# Reshaping a nanobody against acetyl-CoA carboxylase

A phenylalanine in a loop of the target, acetyl-CoA carboxylase from Lactobacillaceae, lies against a tryptophan, an alanine and a tyrosine of the starting nanobody. All structures and changes in binding described here come from computation, not measurement.

Target sequence: MNKDVKIILERIQEHFKRVPNTIYKINVVDDRFDKCYNFFIYIEKRGKRPHSIPLRTIKNYDIDYLKEVISGIKEHYQLTFTYTGFTE

Starting nanobody: QVQLQESGGGLVQPGGSLRLSCAASGFTIDDYYMSWVRQAPGEGREWVSAIGPHSDTTYYADSVKGRFTIARDNVKNTLYLLMDSLKSDDTAVYYCARYETSETIGSATVIWGQGTQVTVSS

In silico complex, binder last:
Amino acid sequence: MNKDVKIILERIQEHFKRVPNTIYKINVVDDRFDKCYNFFIYIEKRGKRPHSIPLRTIKNYDIDYLKEVISGIKEHYQLTFTYTGFTE
Amino acid sequence: QVQLQESGGGLVQPGGSLRLSCAASGFTIDDYYMSWVRQAPGEGREWVSAIGPHSDTTYYADSVKGRFTIARDNVKNTLYLLMDSLKSDDTAVYYCARYETSETIGSATVIWGQGTQVTVSS
Repeated sequence: MNKDVKIILERIQEHFKRVPNTIYKINVVDDRFDKCYNFFIYIEKRGKRPHSIPLRTIKNYDIDYLKEVISGIKEHYQLTFTYTGFTE
Repeated sequence: QVQLQESGGGLVQPGGSLRLSCAASGFTIDDYYMSWVRQAPGEGREWVSAIGPHSDTTYYADSVKGRFTIARDNVKNTLYLLMDSLKSDDTAVYYCARYETSETIGSATVIWGQGTQVTVSS
């Protein structure tokens, strides 16, 4: 429905392979430099260095809109969300 | 114990270059969002650049894009800021900062280094 949610879900599907012994998380970064939010999928295979793959940049720099996007993703995936760079 | 130690500052002429280093101890820098923040005399802090955890994603303030490069060396556990084409407006104390990652949208805890002085003057 929401265009940002749709794109992020498609990108999650590309990378969330549900491989055994692998941790998957969604990391959301507050980019105060460009006034946007960046979404990443965090992937950690047991015994390997973790890595993060970019999913999408949300140009609408509004916290209520961001929460709406996050809620839409959570309707389709039971992934842990982490947040980085959000300041007081 | 978590520590950040900046070095590499100094006096340089306009148009010159410097490389700042931030040696980290007590944690692995690749696991964290790391940034450079500067503060000129009598001014507030200005975010300069950042690099994301577990990725090559980098961020730059408009005032430094194309002139500064942030880099991470995971073997040395050290963050770098390569500064080219320096201007007098770049004169400031430069701080390395580590941002926490949270499961809740809210305040981030920031760990700061002591800072290194960069002075651009003819």

Residues are numbered sequentially along each chain, not by an antibody scheme. Each round makes substitutions in the working design, meaning the best binder so far.

## Round 1: Y59S/I105W

The substitutions Y59S/I105W, in the binder's CDR2 and CDR3 loops, are predicted to weaken binding. Beforehand, Y59 rests against target D31 and F33, and I105 against target I63, K67, Y83 and F86. The variant cannot be placed reliably, so neither substitution can be singled out, and both are dropped.

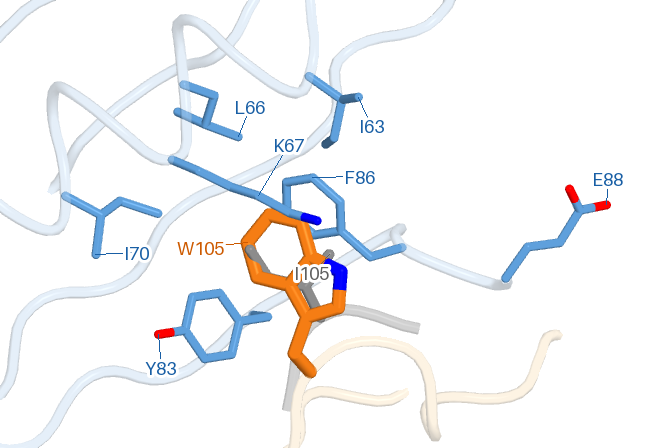
I105W near target I63, Y83 and F86, with the old side chain gray, the new one orange and target residues blue. In every panel, a dashed line is a polar contact in that particular model; the text counts only contacts that most of the models share.

## Round 2: I105W

With I105W alone, binding is expected to stay about level with the working design. Tryptophan keeps isoleucine's partners and adds target L66 and I70, while binder E103 meets target T80. The extra bulk seems tolerated without being useful, which points to Y59S as the likely liability in round 1. I105 stays.

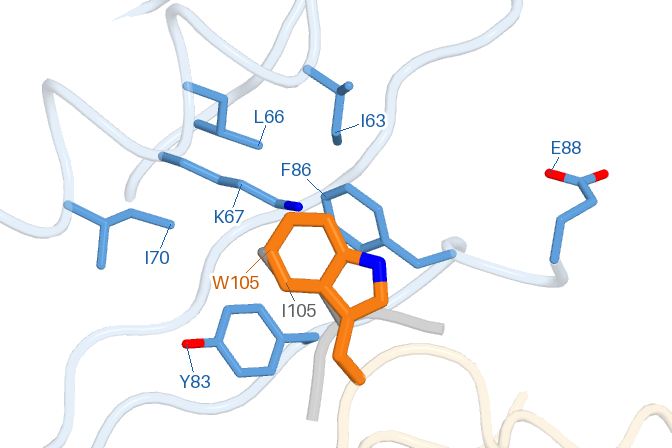
I105W among target I63, L66, K67, I70, Y83 and F86.

## Round 3: Y33D/H54T

Swap in Y33D/H54T and the nanobody ends up a far weaker predicted binder. Y33 in CDR1 covers target V29 and T84, while H54 in CDR2 lies against target Y42, P50 and H51 and forms a backbone hydrogen bond with S52. Losing both rings may remove too much contact surface, although the variant gives no dependable structure. Both are rejected.

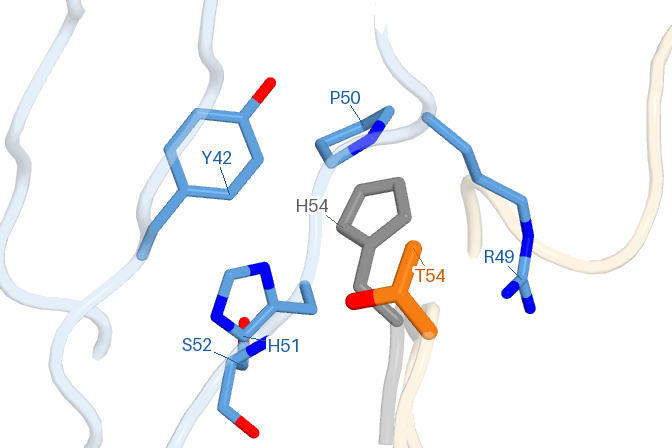
H54T, laid onto the earlier design's pose, near target Y42, P50, H51 and S52.

## Round 4: P53Q/A108S

In the presence of P53Q/A108S, modelled binding appears enhanced. In CDR2, P53 only grazes target S52, whereas glutamine hydrogen-bonds to target T84. In CDR3, S108 keeps alanine's backbone bond to target F86 and adds a hydrogen bond to the G85 backbone.

Binder S107 also gains a bond to the target's E88 backbone, and binder R72 no longer sits near the like-charged target R49. Either new polar side chain could be responsible, and both enter the working design.

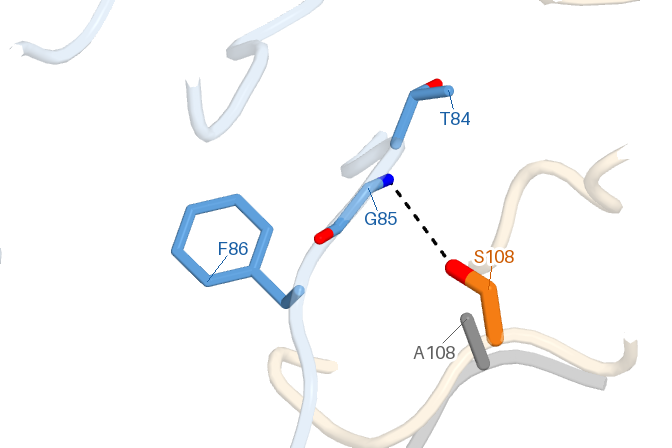
A108S beside target T84, G85 and F86.

## Round 5: Y33T

If Y33T is introduced, binding is predicted to weaken. Threonine still touches target T84 but loses V29, and binder S107 gives up its bond to the target's E88 backbone. The shorter side chain probably covers too little of this surface, so Y33 stays.

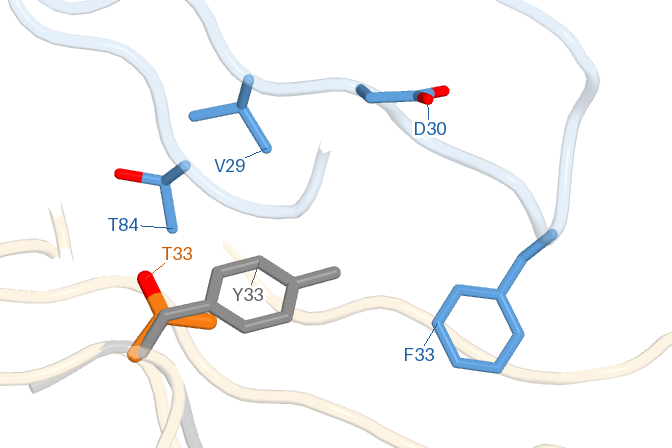
Y33T with target V29, D30, F33 and T84.

## Round 6: S102D

The CDR3 substitution S102D greatly weakens computed binding. S102 pairs backbone to backbone with target Y83. Aspartate could make that bond in principle, so its charge or shape may be the obstacle, but there is no reliable model of the variant to check. Serine is retained.

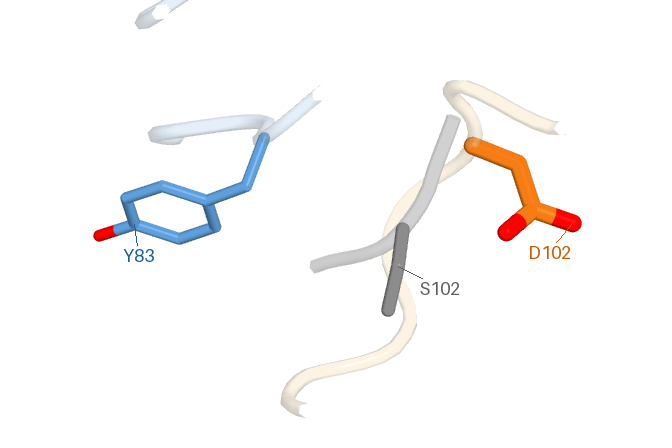
S102D, laid onto the earlier design's pose, beside target Y83.

## Round 7: E100Y

With E100Y in CDR3, binding is expected to decrease relative to the working design. Both side chains merely brush target Y83 and T84. Binder Y99 gains contact with target G85, while binder S107 loses its bond to the target's E88 backbone. These shifts do not clearly explain the result, and E100 stays.

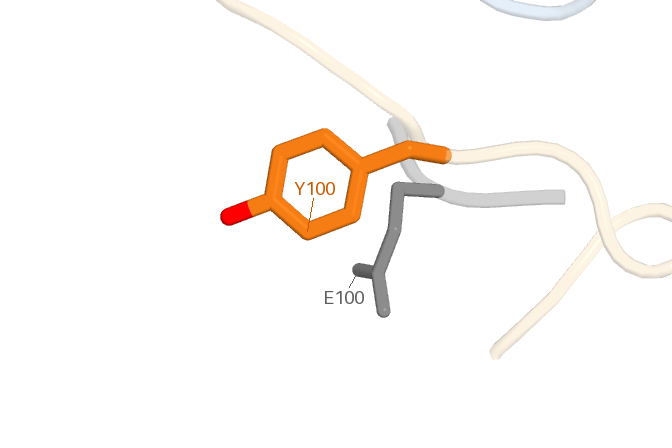
E100Y, with no target residue close enough to be drawn.

## Round 8: T101M/I105Y

Swap in T101M/I105Y and predicted binding ends up much weaker. In CDR3, T101 touches target T82 and hydrogen-bonds to T84, while I105 lies against target K67, Y83 and F86. Methionine lacks threonine's hydroxyl, a plausible cost, but the variant's placement is uncertain and tyrosine may also contribute. Neither is kept.

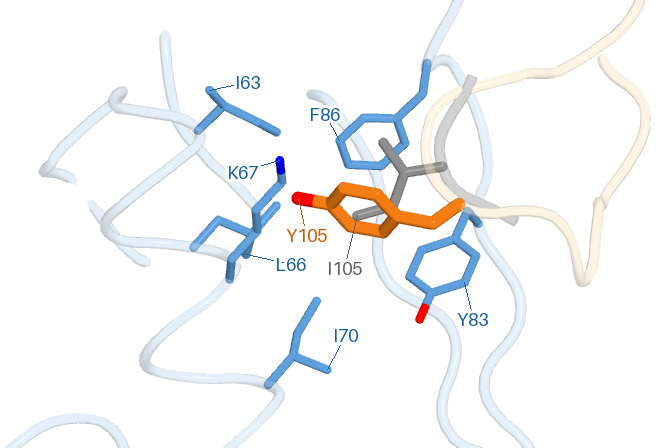
I105Y among target I63, K67, Y83 and F86.

## Round 9: S55L/T104F

In the presence of S55L/T104F, modelled binding appears sharply diminished. S55 in CDR2 skims target F40 and S52, and T104 in CDR3 skims target Y83. Larger hydrophobic groups may not fit at these margins, though no trustworthy arrangement emerges to show it. The working design is unchanged.

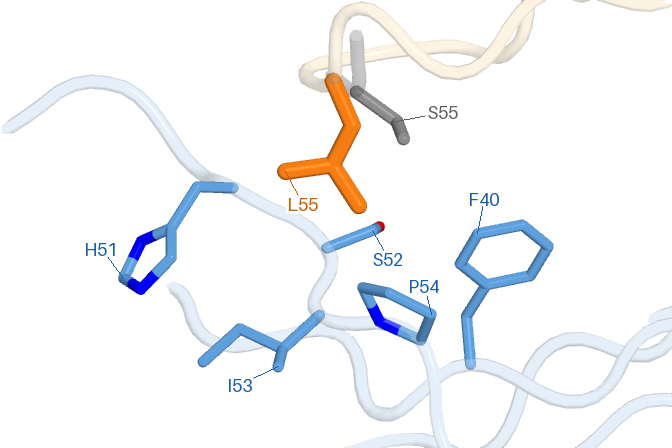
S55L, laid onto the earlier design's pose, near target F40, H51 and S52.

## Round 10: G106P

If G106P is introduced into CDR3, binding is predicted to improve. Glycine hardly meets target F86 and T87, whereas proline rests against E88. Neighbouring binder S107 trades its bond to the target's E88 backbone for hydrogen bonds to the F86 backbone, and binder E103 meets target T80. Proline restricts backbone motion and may hold the loop in a shape suited to this pairing. It joins the working design.

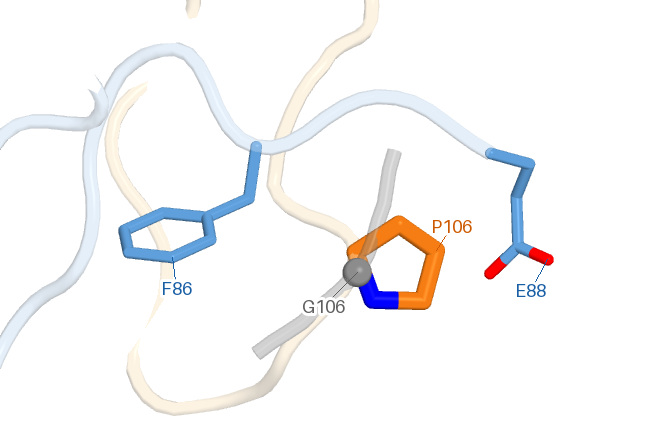
G106P beside target F86 and E88.

## Round 11: H54Y

The CDR2 substitution H54Y weakens computed binding. Tyrosine preserves histidine's contacts with target Y42, P50 and H51 and the backbone bond to S52. Binder Q53 even regains its hydrogen bond to target T84, which has lapsed in the working design. The contacts do not account for the decline, and H54 stays.

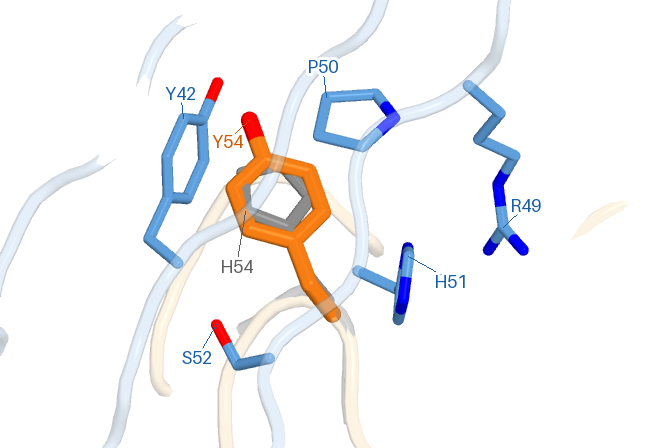
H54Y with target Y42, P50, H51 and S52.

## Round 12: Q53P

With the reversion Q53P, binding is expected to fall below that of the working design. Glutamine here makes only glancing contact with target N27, S52 and T84, and proline only with S52. Binder Y59 also loses a hydrogen bond to target N38. This isolated change suggests that glutamine contributes in its own right, so it is kept.

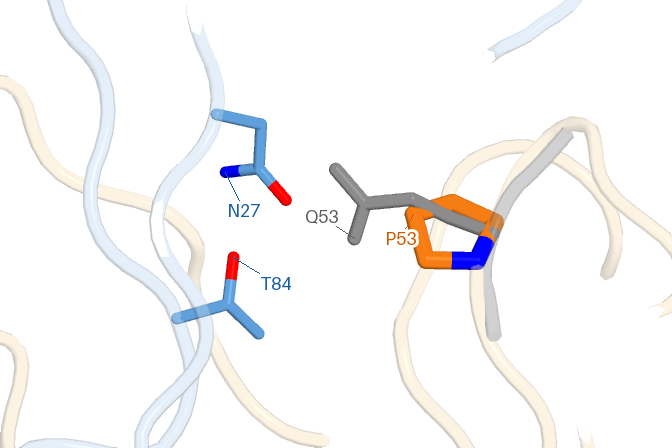
Q53P near target N27 and T84.

## Round 13: D31E/H54V

Swap in D31E/H54V and the nanobody is modelled as a far weaker binder. Its CDR1 residue D31 forms a salt bridge with target R49, and H54 sits against target Y42, P50 and H51. Glutamate keeps the charge with a longer reach, while valine removes the ring. Either could disturb the fit, but the variant has no well-defined position, and both are discarded.

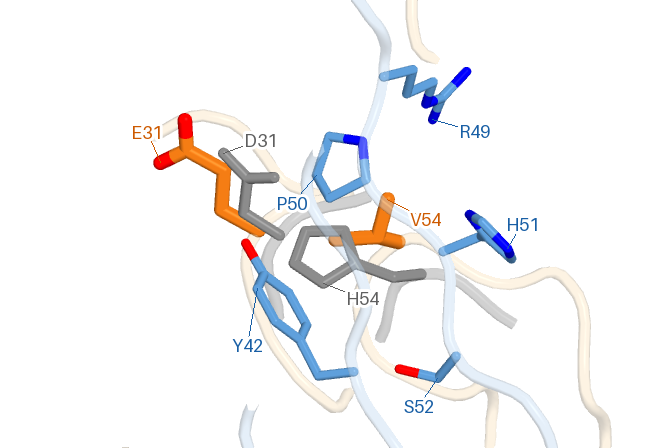
D31E/H54V near target Y42, R49, P50 and H51.

## Round 14: Y59E

In the presence of Y59E, predicted binding appears greatly diminished. Tyrosine lies against target D31 and F33 and hydrogen-bonds to N38, while the variant cannot be positioned with confidence. Glutamate probably sacrifices aromatic packing and brings a negative charge near target D31. Y59 stays.

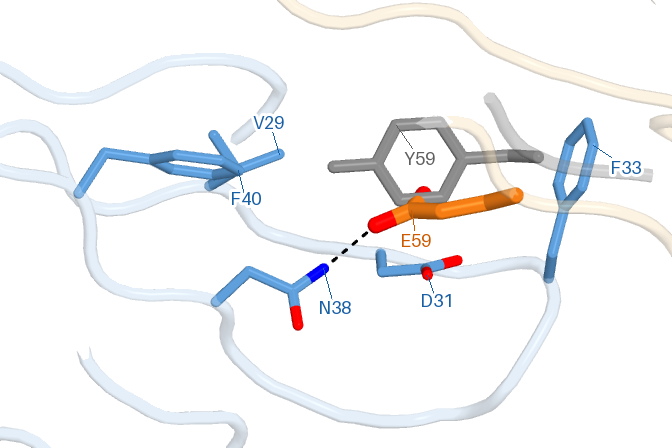
Y59E among target D31, F33, N38 and F40.

## Round 15: G52L

If G52L is introduced into CDR2, binding is expected to improve. Glycine has no consistent partner, but leucine reaches target V29 and F40, apparently filling a hydrophobic gap. Binder Y33 gives up its own contact with V29, and binder Q53 recovers its hydrogen bond to target T84. Leucine is carried forward.

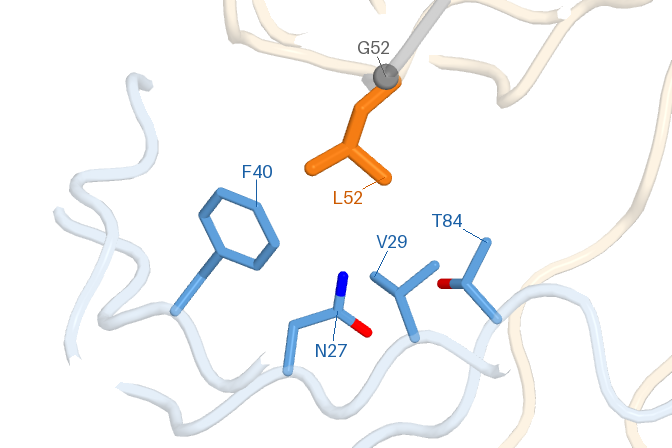
G52L with target N27, V29, F40 and T84.

## Round 16: Y33H/S107V

The CDR1 and CDR3 substitutions Y33H/S107V greatly weaken computed binding. Histidine keeps tyrosine's contact with target T84. Valine touches target Y83 and F86 and retains the backbone pairing with F86, but loses serine's side-chain hydrogen bonds to their backbones. The missing hydroxyl is a plausible cause, though Y33H may share the blame. Neither is adopted.

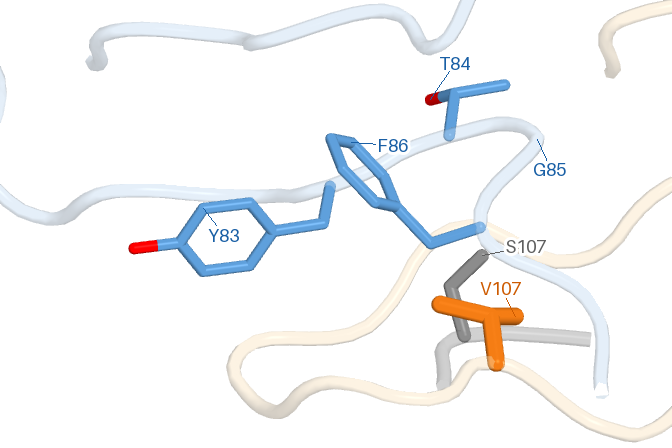
S107V beside target Y83, T84, G85 and F86.

## Round 17: Q53S

With Q53S, binding is expected to decrease relative to the working design. The hydrogen bond to target T84 disappears, leaving only a light touch on target S52. Serine is polar but probably too short to span the distance, so Q53 stays.

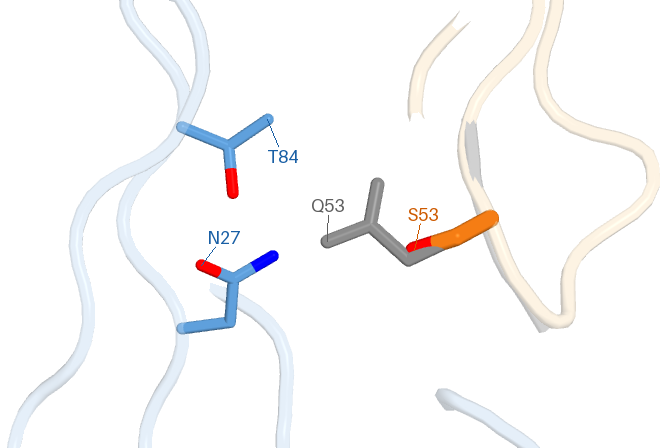
Q53S near target N27 and T84.

## Round 18: H54M/T101Q

Swap in H54M/T101Q and predicted binding ends up far weaker. Methionine keeps target P50 but loses Y42, H51 and the backbone bond to S52. Glutamine replaces threonine's packing against target T82 and hydrogen bond to T84 with faint contacts. These flexible side chains seem to fit less well, though their effects cannot be separated. Both are dropped.

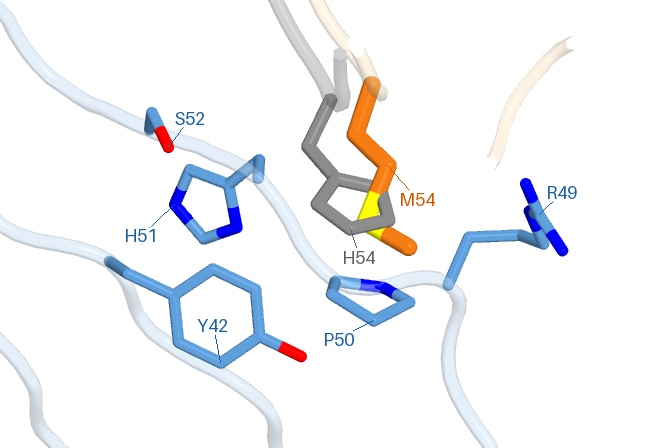
H54M with target Y42, P50, H51 and S52.

## The resulting design

The best design overall comes from round 15 and carries G52L/P53Q/G106P/A108S. It is predicted to bind far better than the starting nanobody, with moderate confidence in the modelled interface.

Final sequence: QVQLQESGGGLVQPGGSLRLSCAASGFTIDDYYMSWVRQAPGEGREWVSAILQHSDTTYYADSVKGRFTIARDNVKNTLYLLMDSLKSDDTAVYYCARYETSETIPSSTVIWGQGTQVTVSS

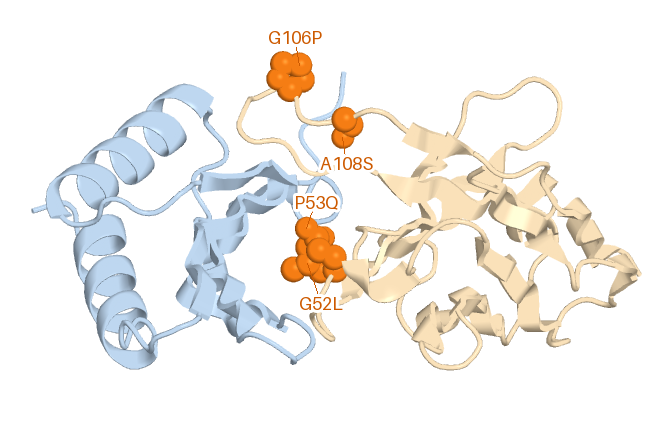
The whole final complex, with the target pale blue, the binder pale orange and side chains that differ from the start as orange spheres.

## What this target wants from a binder

In CDR2, the predictions favor a hydrophobic leucine at 52 against target V29 and F40, and a long polar glutamine at 53 that can reach target T84. Histidine is preferred at 54, beside target Y42, P50 and H51, even over tyrosine. Position 59 suits tyrosine, whose ring joins binder W47 and A50 around target F33.

In CDR3, they favor a loop that hydrogen-bonds along target Y83 to F86, using the hydroxyls of T101 and S107 and the backbones of S102 and S107. Proline at 106 may help by shaping that loop. Isoleucine suffices at 105, and serine at 108 is compatible, although its separate value is untested.

The predictions argue against acidic residues at binder 59 and 102, threonine at 33, proline or serine at 53, and tyrosine at 100. They also disfavor enlarging 55 and 104 together. Added bulk is best placed where it meets an unfilled hydrophobic surface and leaves the existing hydrogen bonds intact.